The target, phosphoribosyl-AMP cyclohydrolase from Paramagnetospirillum magneticum: MSAIDSAAVLAKIKFNADGLVPAIAQQHDTGEVLMMAWMNAESVAETLATGRVCYFSRSRGGLWRKGETSGQQQRLKDFLIDCDGDTILLKVDQDGVACHTGRRTCFYTAARPEGLTEVAKVQVSPDELYKK

The starting design, an 82-residue minibinder: QSLFSMSPEEAIRVVKVIMKQRRQARKLRRENRRAALGGSKKGKAEIAAIEAREDAANPAADAYEIKRLMKLFMGIVAKQNQ

Co-folded model of the target and the binder:
């Protein structure tokens, strides 16, 4: 049986005082860093159970099943826990764009000598992302 | 596909770990509050009031959370059997 032991994974993670752990999403084959968001124990367990990345939204106070509405889902390819147990790296296959702005990555503002510079273009307009 | 699945037995184990972590977080918050406020008569009274409210509410809140988590994960289990 090759299923992941989700209880063992949860026991390895050092959640902070709010019951949260930061998680970085990275495209599994290119290494592109896509976004960072928070997970709680419930969202970690759902992610491992389904293979679809589920975050915890601090602003809504609930589970955020990434791309459930827009179709911009993150299919889990690997789940790594850092050396201190307090950060997660999610290696994913990102459908479309990770950012609500329509950009592939949320990391699109660069600090450069010429000033703050945008380094990633809108690939899917927000109107297209959320259009039925 | 089989890497990312959940059995009924795993759902139970996951809920147990989550509830253990919830209780540990509660204990840590109490320890931190006692360290921050416990040096004064006013702070000690505030701690006692907070802990009394928590002790009264926690059993029902924990029971609700266990039911909610079991419903969540058993829902995932059920979808994987369709």
């Amino acid at each position: 049986m090759s299923a992941i032991d989700s209880a063992a994974v949860l026991a390895k993670i050092k959640f902070n005082a709010d019951g949260l752990v930061p998680a970085i999403a990275q495209q599994h084959d290119t290494g592109e860093v896509l976004m960072m968001a928070w997970m709680n124990a419930e969202s970690v367990a759902e992610t491992l159970a389904t293979g679809r990345v589920c975050y915890f939204s601090r602003s809504r106070g609930g589970l955020w099943r990434k791309g459930e509405t827009s179709g911009q889902q993150q299919r889990l390819k690997d789940f790594l826990i850092d050396c201190d147990g307090d950060t997660i790296l999610l290696k994913v296959d990102q459908d479309g764009v990770a950012c609500h702005t329509g950009r592939r990555t949320c990391f699109y503002t660069a600090a450069r000598p010429e000033g703050l510079t945008e380094v990633a273009k809108v690939q899917v307009s927000p109107d297209e992302l959320y259009k039925k | 596909q089989s890497l990312f699945s959940m059995s009924p037995e795993e759902a139970i184990r996951v809920v147990k770990v989550i509830m253990k972590q919830r209780r540990q977080a509660r204990k840590l918050r109490r320890e931190n509050r006692r360290a921050a406020l416990g040096g004064s008569k006013k702070g000690k009274a505030e701690i006692a009031a907070i802990e009394a409210r928590e002790d009264a509410a926690n059993p029902a809140a924990d029971a609700y959370e266990i039911k909610r988590l079991m419903k969540l994960f058993m829902g995932i289990v059920a979808k994987q059997n369709q």

All structures and binding outcomes described here were computed, and none was measured.

The site joined a largely nonpolar surface to an acidic patch at the target's Glu42 and Glu46. The binder's opening loop made backbone hydrogen bonds to target Ile4 and Ala49, and set its own Phe4 among target Ile4, Leu48, Gly51 and Leu76. Its first helix lay against target Ser6, Ala7, Leu10, Phe15 and Ala41, while its second followed the target helix from Glu42 to Ala49. Each mutant was compared with the reference, meaning the best design so far, initially the starting sequence.

## Mutant 1: R68K and F73Y

The short version for R68K with F73Y: likely worse binding. On the binder's second helix, Lys68 kept arginine's salt bridge to target Glu42. Tyr73 still touched target Ala45 but lost phenylalanine's contact with Glu42, and binder Ile18 and Leu72 lost contact with target Leu10 and Glu42, respectively. The added hydroxyl may have disturbed the fit, although neither swap was tested alone.

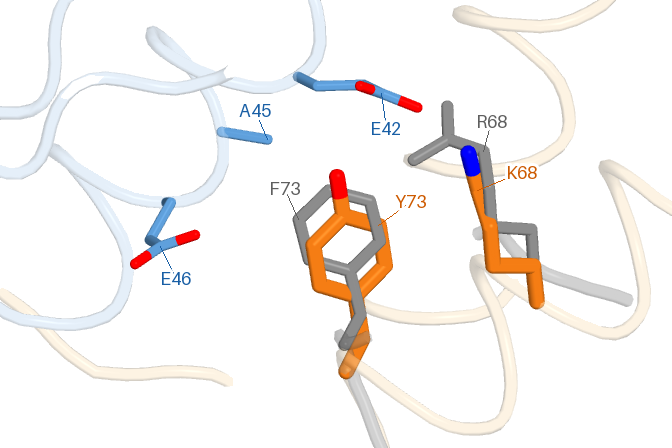
F73Y and R68K beside target Glu42, Ala45 and Glu46, with old side chains gray, new ones orange and target residues blue. The close-ups each come from a single predicted structure, whose polar contacts are dashed; the description keeps to bonds found in a majority of the models.

## Mutant 2: F4K and M6I

With F4K and M6I in place, the binder was predicted to bind far more loosely. In its opening loop, Phe4 had occupied the nonpolar patch around target Leu48 and Leu76, and Met6 had rested on target Ala49. The mutant could not be placed reliably. A charged lysine probably suited that patch poorly, though the branched isoleucine may also have contributed.

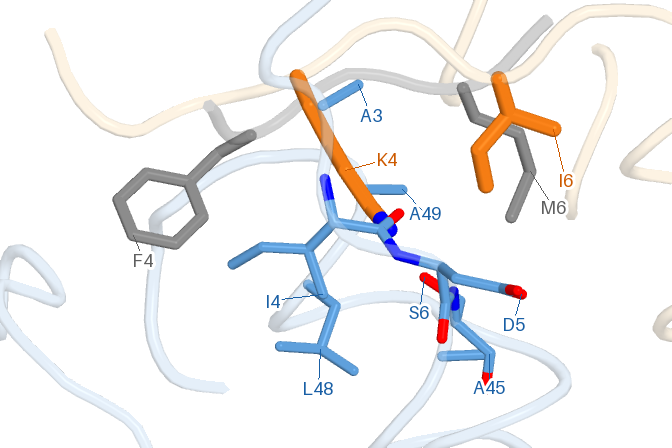
F4K and M6I, laid onto the reference pose, near target Ile4, Leu48 and Ala49.

## Mutant 3: S5D and V14A

In predicted binding, the S5D and V14A mutant was severely impaired. Binder Ser5 had shared a backbone hydrogen bond with target Ala49, while Val14, on the first helix, had covered target Ser6, Ala7 and Leu10. No dependable complex emerged. Alanine may have been too small to fill that space, and aspartate put a charge in the loop.

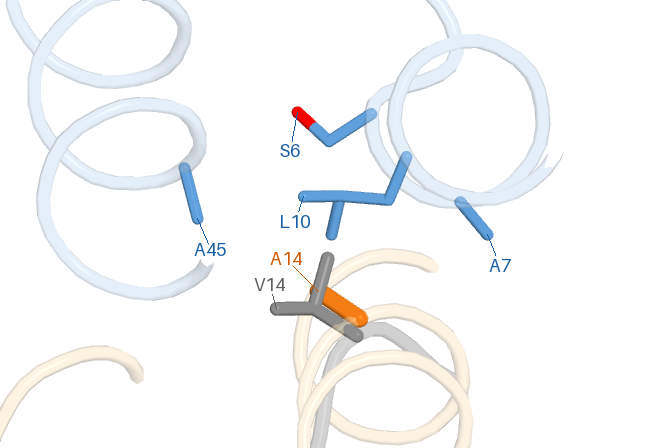
V14A facing target Ser6, Ala7, Leu10 and Ala45.

## Mutant 4: E51D and R68Q

The call for E51D with R68Q: predicted binding was flat. Binder position 51, on the second helix, made no lasting target contact with either side chain. Gln68 gave up the salt bridge to target Glu42, but binder Arg22 formed one instead, perhaps compensating. Binder Phe4 also lost contact with target Leu48. The starting design remained the reference.

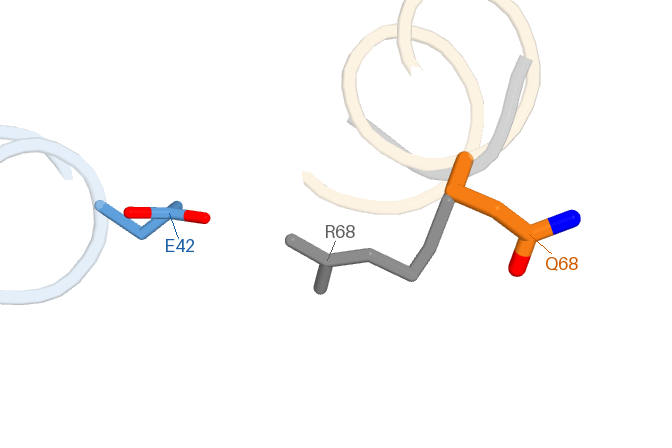
R68Q beside target Glu42.

## Mutant 5: S5V and F73K

In brief, S5V with F73K likely meant much worse binding. Binder Ser5 had bonded to the backbone of target Ala49, and binder Phe73 had lain against target Glu42 and Ala45. The mutant's position was uncertain. Lysine might seem a good partner for the acidic patch, but losing the ring's broad surface, or altering the loop, may have outweighed any attraction.

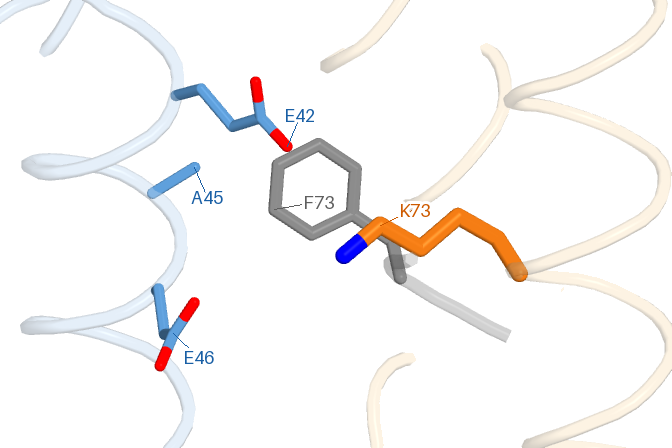
F73K near target Glu42, Ala45 and Glu46.

## Mutant 6: S5F and R29I

Carrying S5F and R29I, the binder was expected to hold the target much more weakly. Its Ser5 had met target Ala49 through the backbone, while its Arg29, on the first helix, had only grazed target Ala17. No trustworthy arrangement was found. Phenylalanine may have crowded the loop, but its effect could not be separated from that of Ile29.

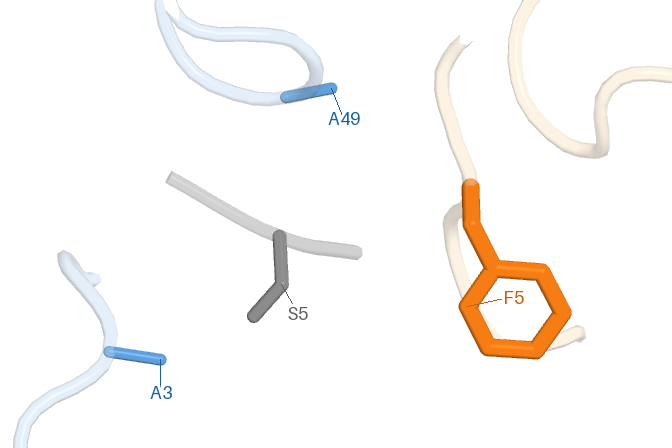
S5F, laid onto the reference pose, near target Ala3 and Ala49.

## Mutant 7: M6Y and I76M

Binding-wise, the M6Y and I76M mutant was modelled as greatly impaired. Binder Met6 had touched target Ala49, and Ile76, on the second helix, had leaned on target Glu46. The new contacts could not be established. Both swaps changed side-chain shape against the same target helix, and a rigid tyrosine ring may not have fitted where flexible methionine had.

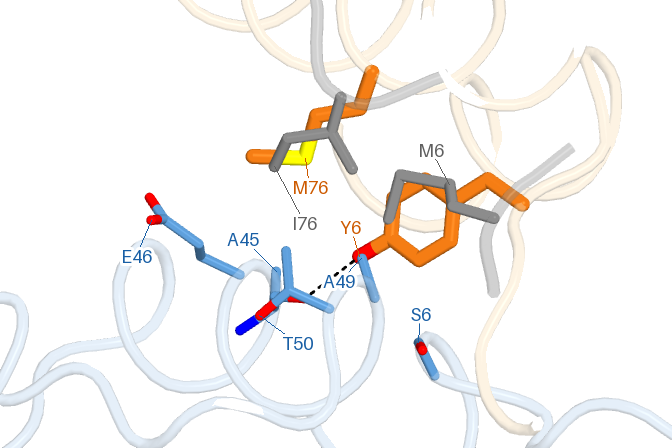
M6Y and I76M near target Ala45, Glu46, Ala49 and Thr50.

## Mutant 8: V14M and L69R

For V14M with L69R, computed binding was sharply down. Binder Val14 had sat against target Ser6, Ala7 and Leu10, and Leu69, on the second helix, against target Glu42. The mutant had no reliable placement, so no salt bridge from Arg69 could be assumed. Both longer side chains may have overfilled closely packed positions.

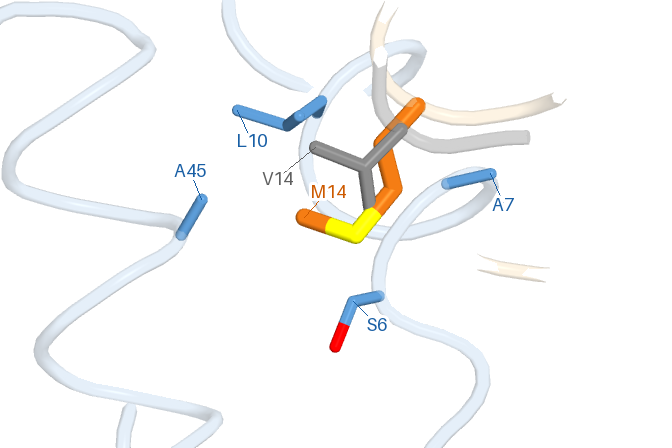
V14M beside target Ser6, Ala7, Leu10 and Ala45.

## Mutant 9: M6G and L69A

The short version for M6G with L69A: likely far worse binding. The swaps cut away binder side chains that had touched target Ala49 and Glu42, respectively, and no convincing complex remained. Lost packing was a plausible cause, and glycine may also have made the loop too flexible.

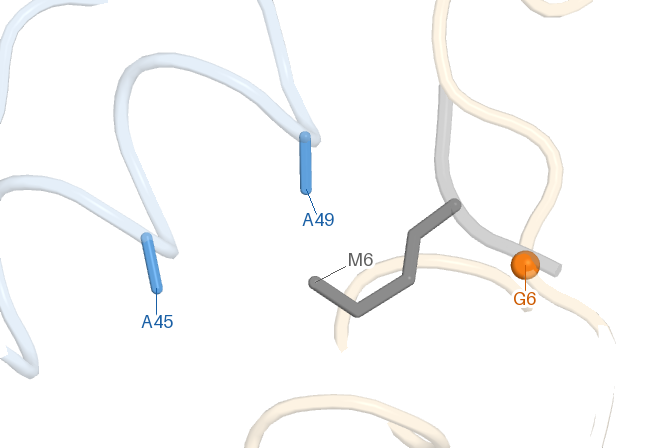
M6G near target Ala45 and Ala49.

## Mutant 10: F4K and Q21M

Once F4K and Q21M were introduced, the binder was predicted to bind far more loosely. Its Phe4 ring was again removed from the nonpolar patch. On the first helix, Gln21 had touched target Phe15 and hydrogen-bonded to the backbone of target Leu10, a bond methionine's side chain could not donate. The binding geometry was unresolved. Lys4 was a recurring suspect, though never tested alone.

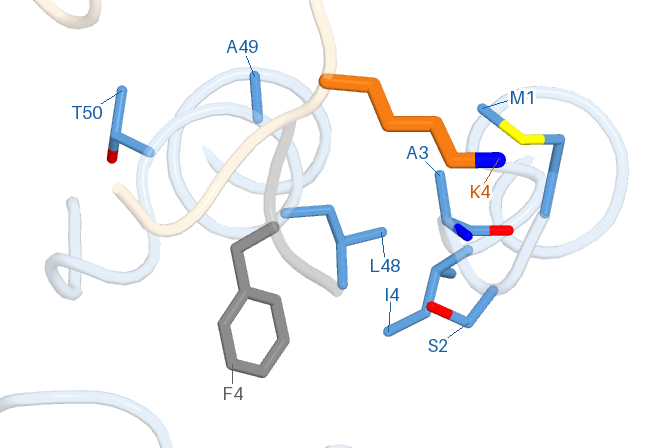
F4K, laid onto the reference pose, near target Ile4, Leu48 and Ala49.

## Mutant 11: L3P and L69I

In modelled binding, the L3P and L69I mutant was essentially unchanged. In the binder's loop, Pro3 kept the backbone hydrogen bond to target Ile4, presumably through its carbonyl, and binder Ile69 still touched target Glu42. Binder Ile18 lost contact with target Leu10, as did binder Leu72 and Phe73 with Glu42, at no evident net cost. Neither swap was kept.

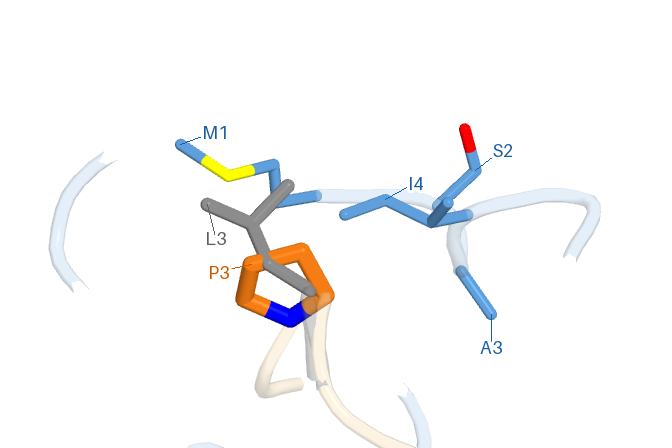
L3P beside target Met1, Ser2, Ala3 and Ile4.

## Mutant 12: F4Y and Q80M

The call for F4Y with Q80M: predicted binding was down. Binder Tyr4 preserved the ring's contacts and added a hydrogen bond to the backbone of target Lys77. Near the end of the second helix, Met80 exchanged glutamine's hydrogen bond to the target Ala49 backbone for contact with target Thr50. That exchange, or the cost of stripping water from tyrosine's hydroxyl, may have outweighed the new bond.

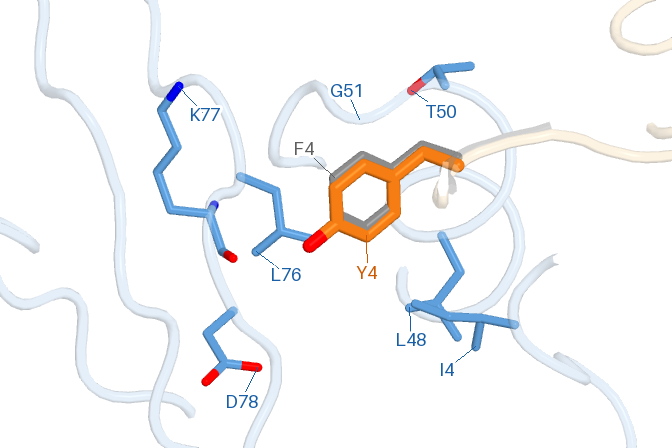
F4Y among target Ile4, Leu48, Gly51, Leu76 and Lys77.

## Mutant 13: L3P and Q21V

In brief, L3P with Q21V likely meant better binding. Binder Pro3 kept the backbone bond to target Ile4 and now also nestled against it. Binder Val21 lost glutamine's bond to target Leu10 but touched Ala41 as well as Phe15, suggesting that a compact nonpolar group suited this spot.

Elsewhere, binder Phe73 reached target Glu46, while binder Ser5 and Ile18 let go of target Ala49 and Leu10, respectively. L3P had brought no gain alongside L69I, which pointed toward Val21 without isolating it. This mutant became the reference.

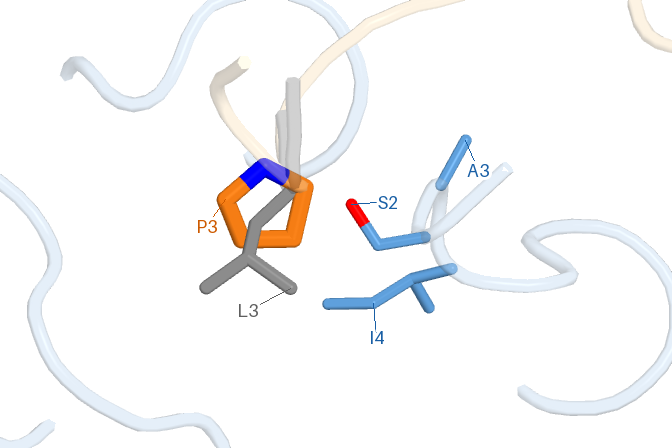
L3P near target Ser2, Ala3 and Ile4.

## Mutant 14: F4Q and V21Y

With F4Q and V21Y added to the new reference, the binder was expected to bind much more loosely. Its Phe4 had contacted target Ile4, Gly51 and Leu76, and its Val21 had met target Phe15 and Ala41. The mutant could not be positioned with confidence. Polar glutamine probably replaced the ring poorly, and tyrosine may have been too bulky for valine's place.

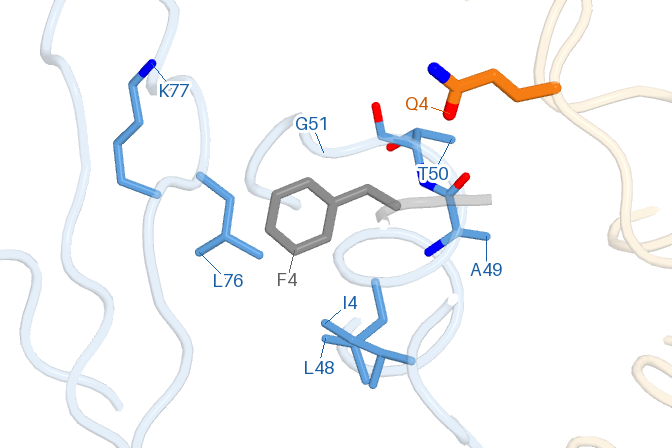
F4Q, laid onto the reference pose, near target Ile4, Gly51 and Leu76.

## Mutant 15: V14A and I18V

Binding-wise, the V14A and I18V mutant was predicted to be severely impaired. On the first helix, Val18 retained isoleucine's contact with target Ala41, but Ala14 only brushed target Ser6, where valine had covered Ser6 and Ala7. Binder Glu10 lost its hydrogen bonds to the backbone of those same residues. It also moved clear of the like-charged target Asp5, and binder Ser5 regained its bond to target Ala49, but these changes were apparently not enough. The smaller side chains may have unseated the helix.

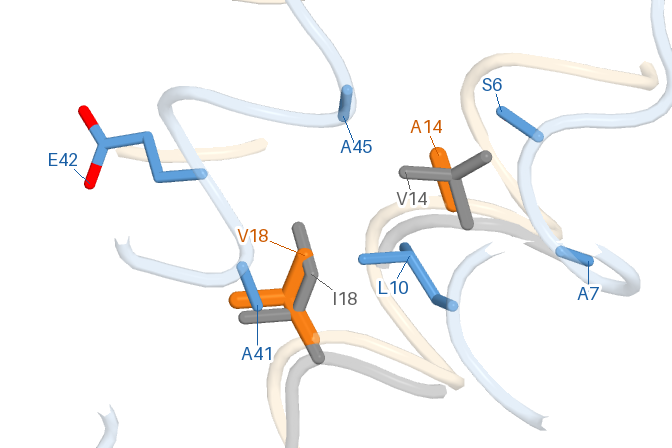
I18V and V14A facing target Ser6, Ala7, Leu10 and Ala41.

## Mutant 16: P3Q and L72H

For P3Q with L72H, computed binding was up. Binder Gln3 kept proline's backbone bond and packing with target Ile4. On the second helix, His72 replaced leucine's contact with target Glu42 with a hydrogen bond to Glu46. Binder Glu10 gained a hydrogen bond to target Ser6 and lost the one to the Ala7 backbone. A hydrogen-bond donor plausibly suited the acidic patch, though the gain belonged to the pair. This mutant became the reference.

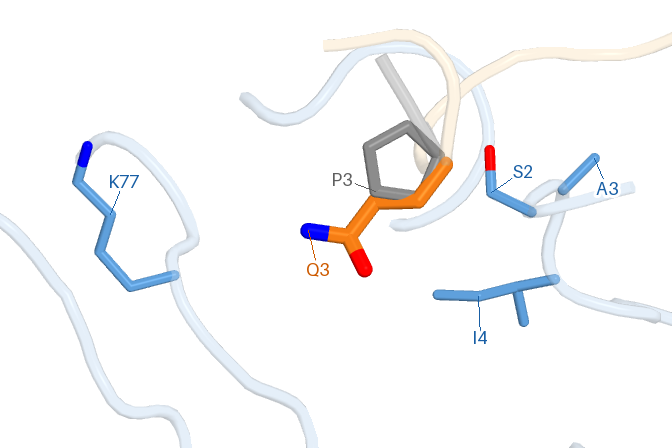
P3Q near target Ser2, Ala3, Ile4 and Lys77.

## Mutant 17: E65P and Q80K

The short version for E65P with Q80K: likely worse binding. Binder Pro65 removed a negative charge near target Glu42, whose salt bridge passed from binder Arg68 to Arg22. Binder Lys80 lost glutamine's hydrogen bond to the target Ala49 backbone and only skimmed Ala49 and Thr50. That loss, or distortion of the second helix by proline, may have outweighed the relief of repulsion. Neither swap was kept.

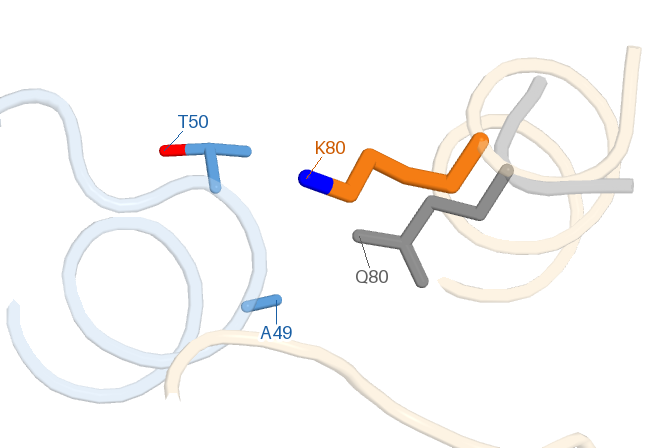
Q80K beside target Ala49 and Thr50.

## The final design and the target's preferences

Mutant 16 was the best overall, carrying L3Q, Q21V and L72H relative to the start. It was predicted to bind far better than the starting design, with a confidently modelled interface.

Its sequence: QSQFSMSPEEAIRVVKVIMKVRRQARKLRRENRRAALGGSKKGKAEIAAIEAREDAANPAADAYEIKRLMKHFMGIVAKQNQ

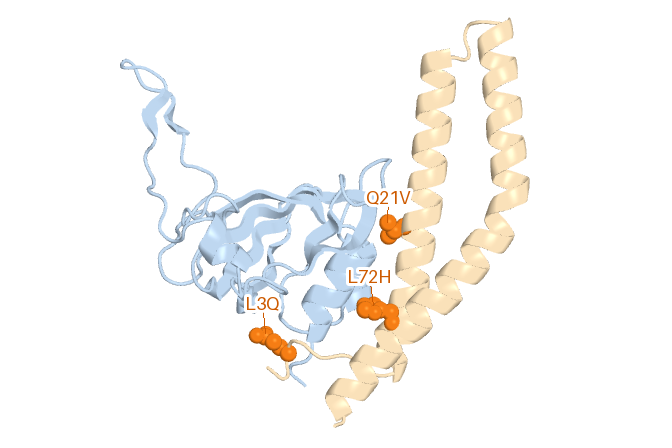
The final complex, with the target pale blue, the binder pale orange and side chains that differ from the start as orange spheres.

Because swaps came in pairs, preferences at single positions remained inferences. In the binder's loop, the predictions favored Phe4 against target Ile4, Gly51 and Leu76, a small serine at position 5, and flexible Met6 against target Ala49. Binder position 3 was tolerant, keeping its backbone bond as leucine, proline or glutamine.

Along the first helix, they favored branched nonpolar side chains at positions 14, 18 and 21, with Glu10 hydrogen-bonding to target Ser6. Along the second, they favored nonpolar packing from Leu69 or Ile69, Phe73 and Ile76, together with hydrogen bonds from His72 to target Glu46 and from Gln80 to the target Ala49 backbone. The salt bridge from binder Arg68 appeared replaceable.

The predictions disfavored designs with lysine or glutamine at binder position 4, a smaller or larger residue at 14, replacements at 5 or 6, positive charges at 69 or 73, or no hydrogen bond from 80. Overall, they favored a close nonpolar fit, with polar groups placed where the target offered a partner.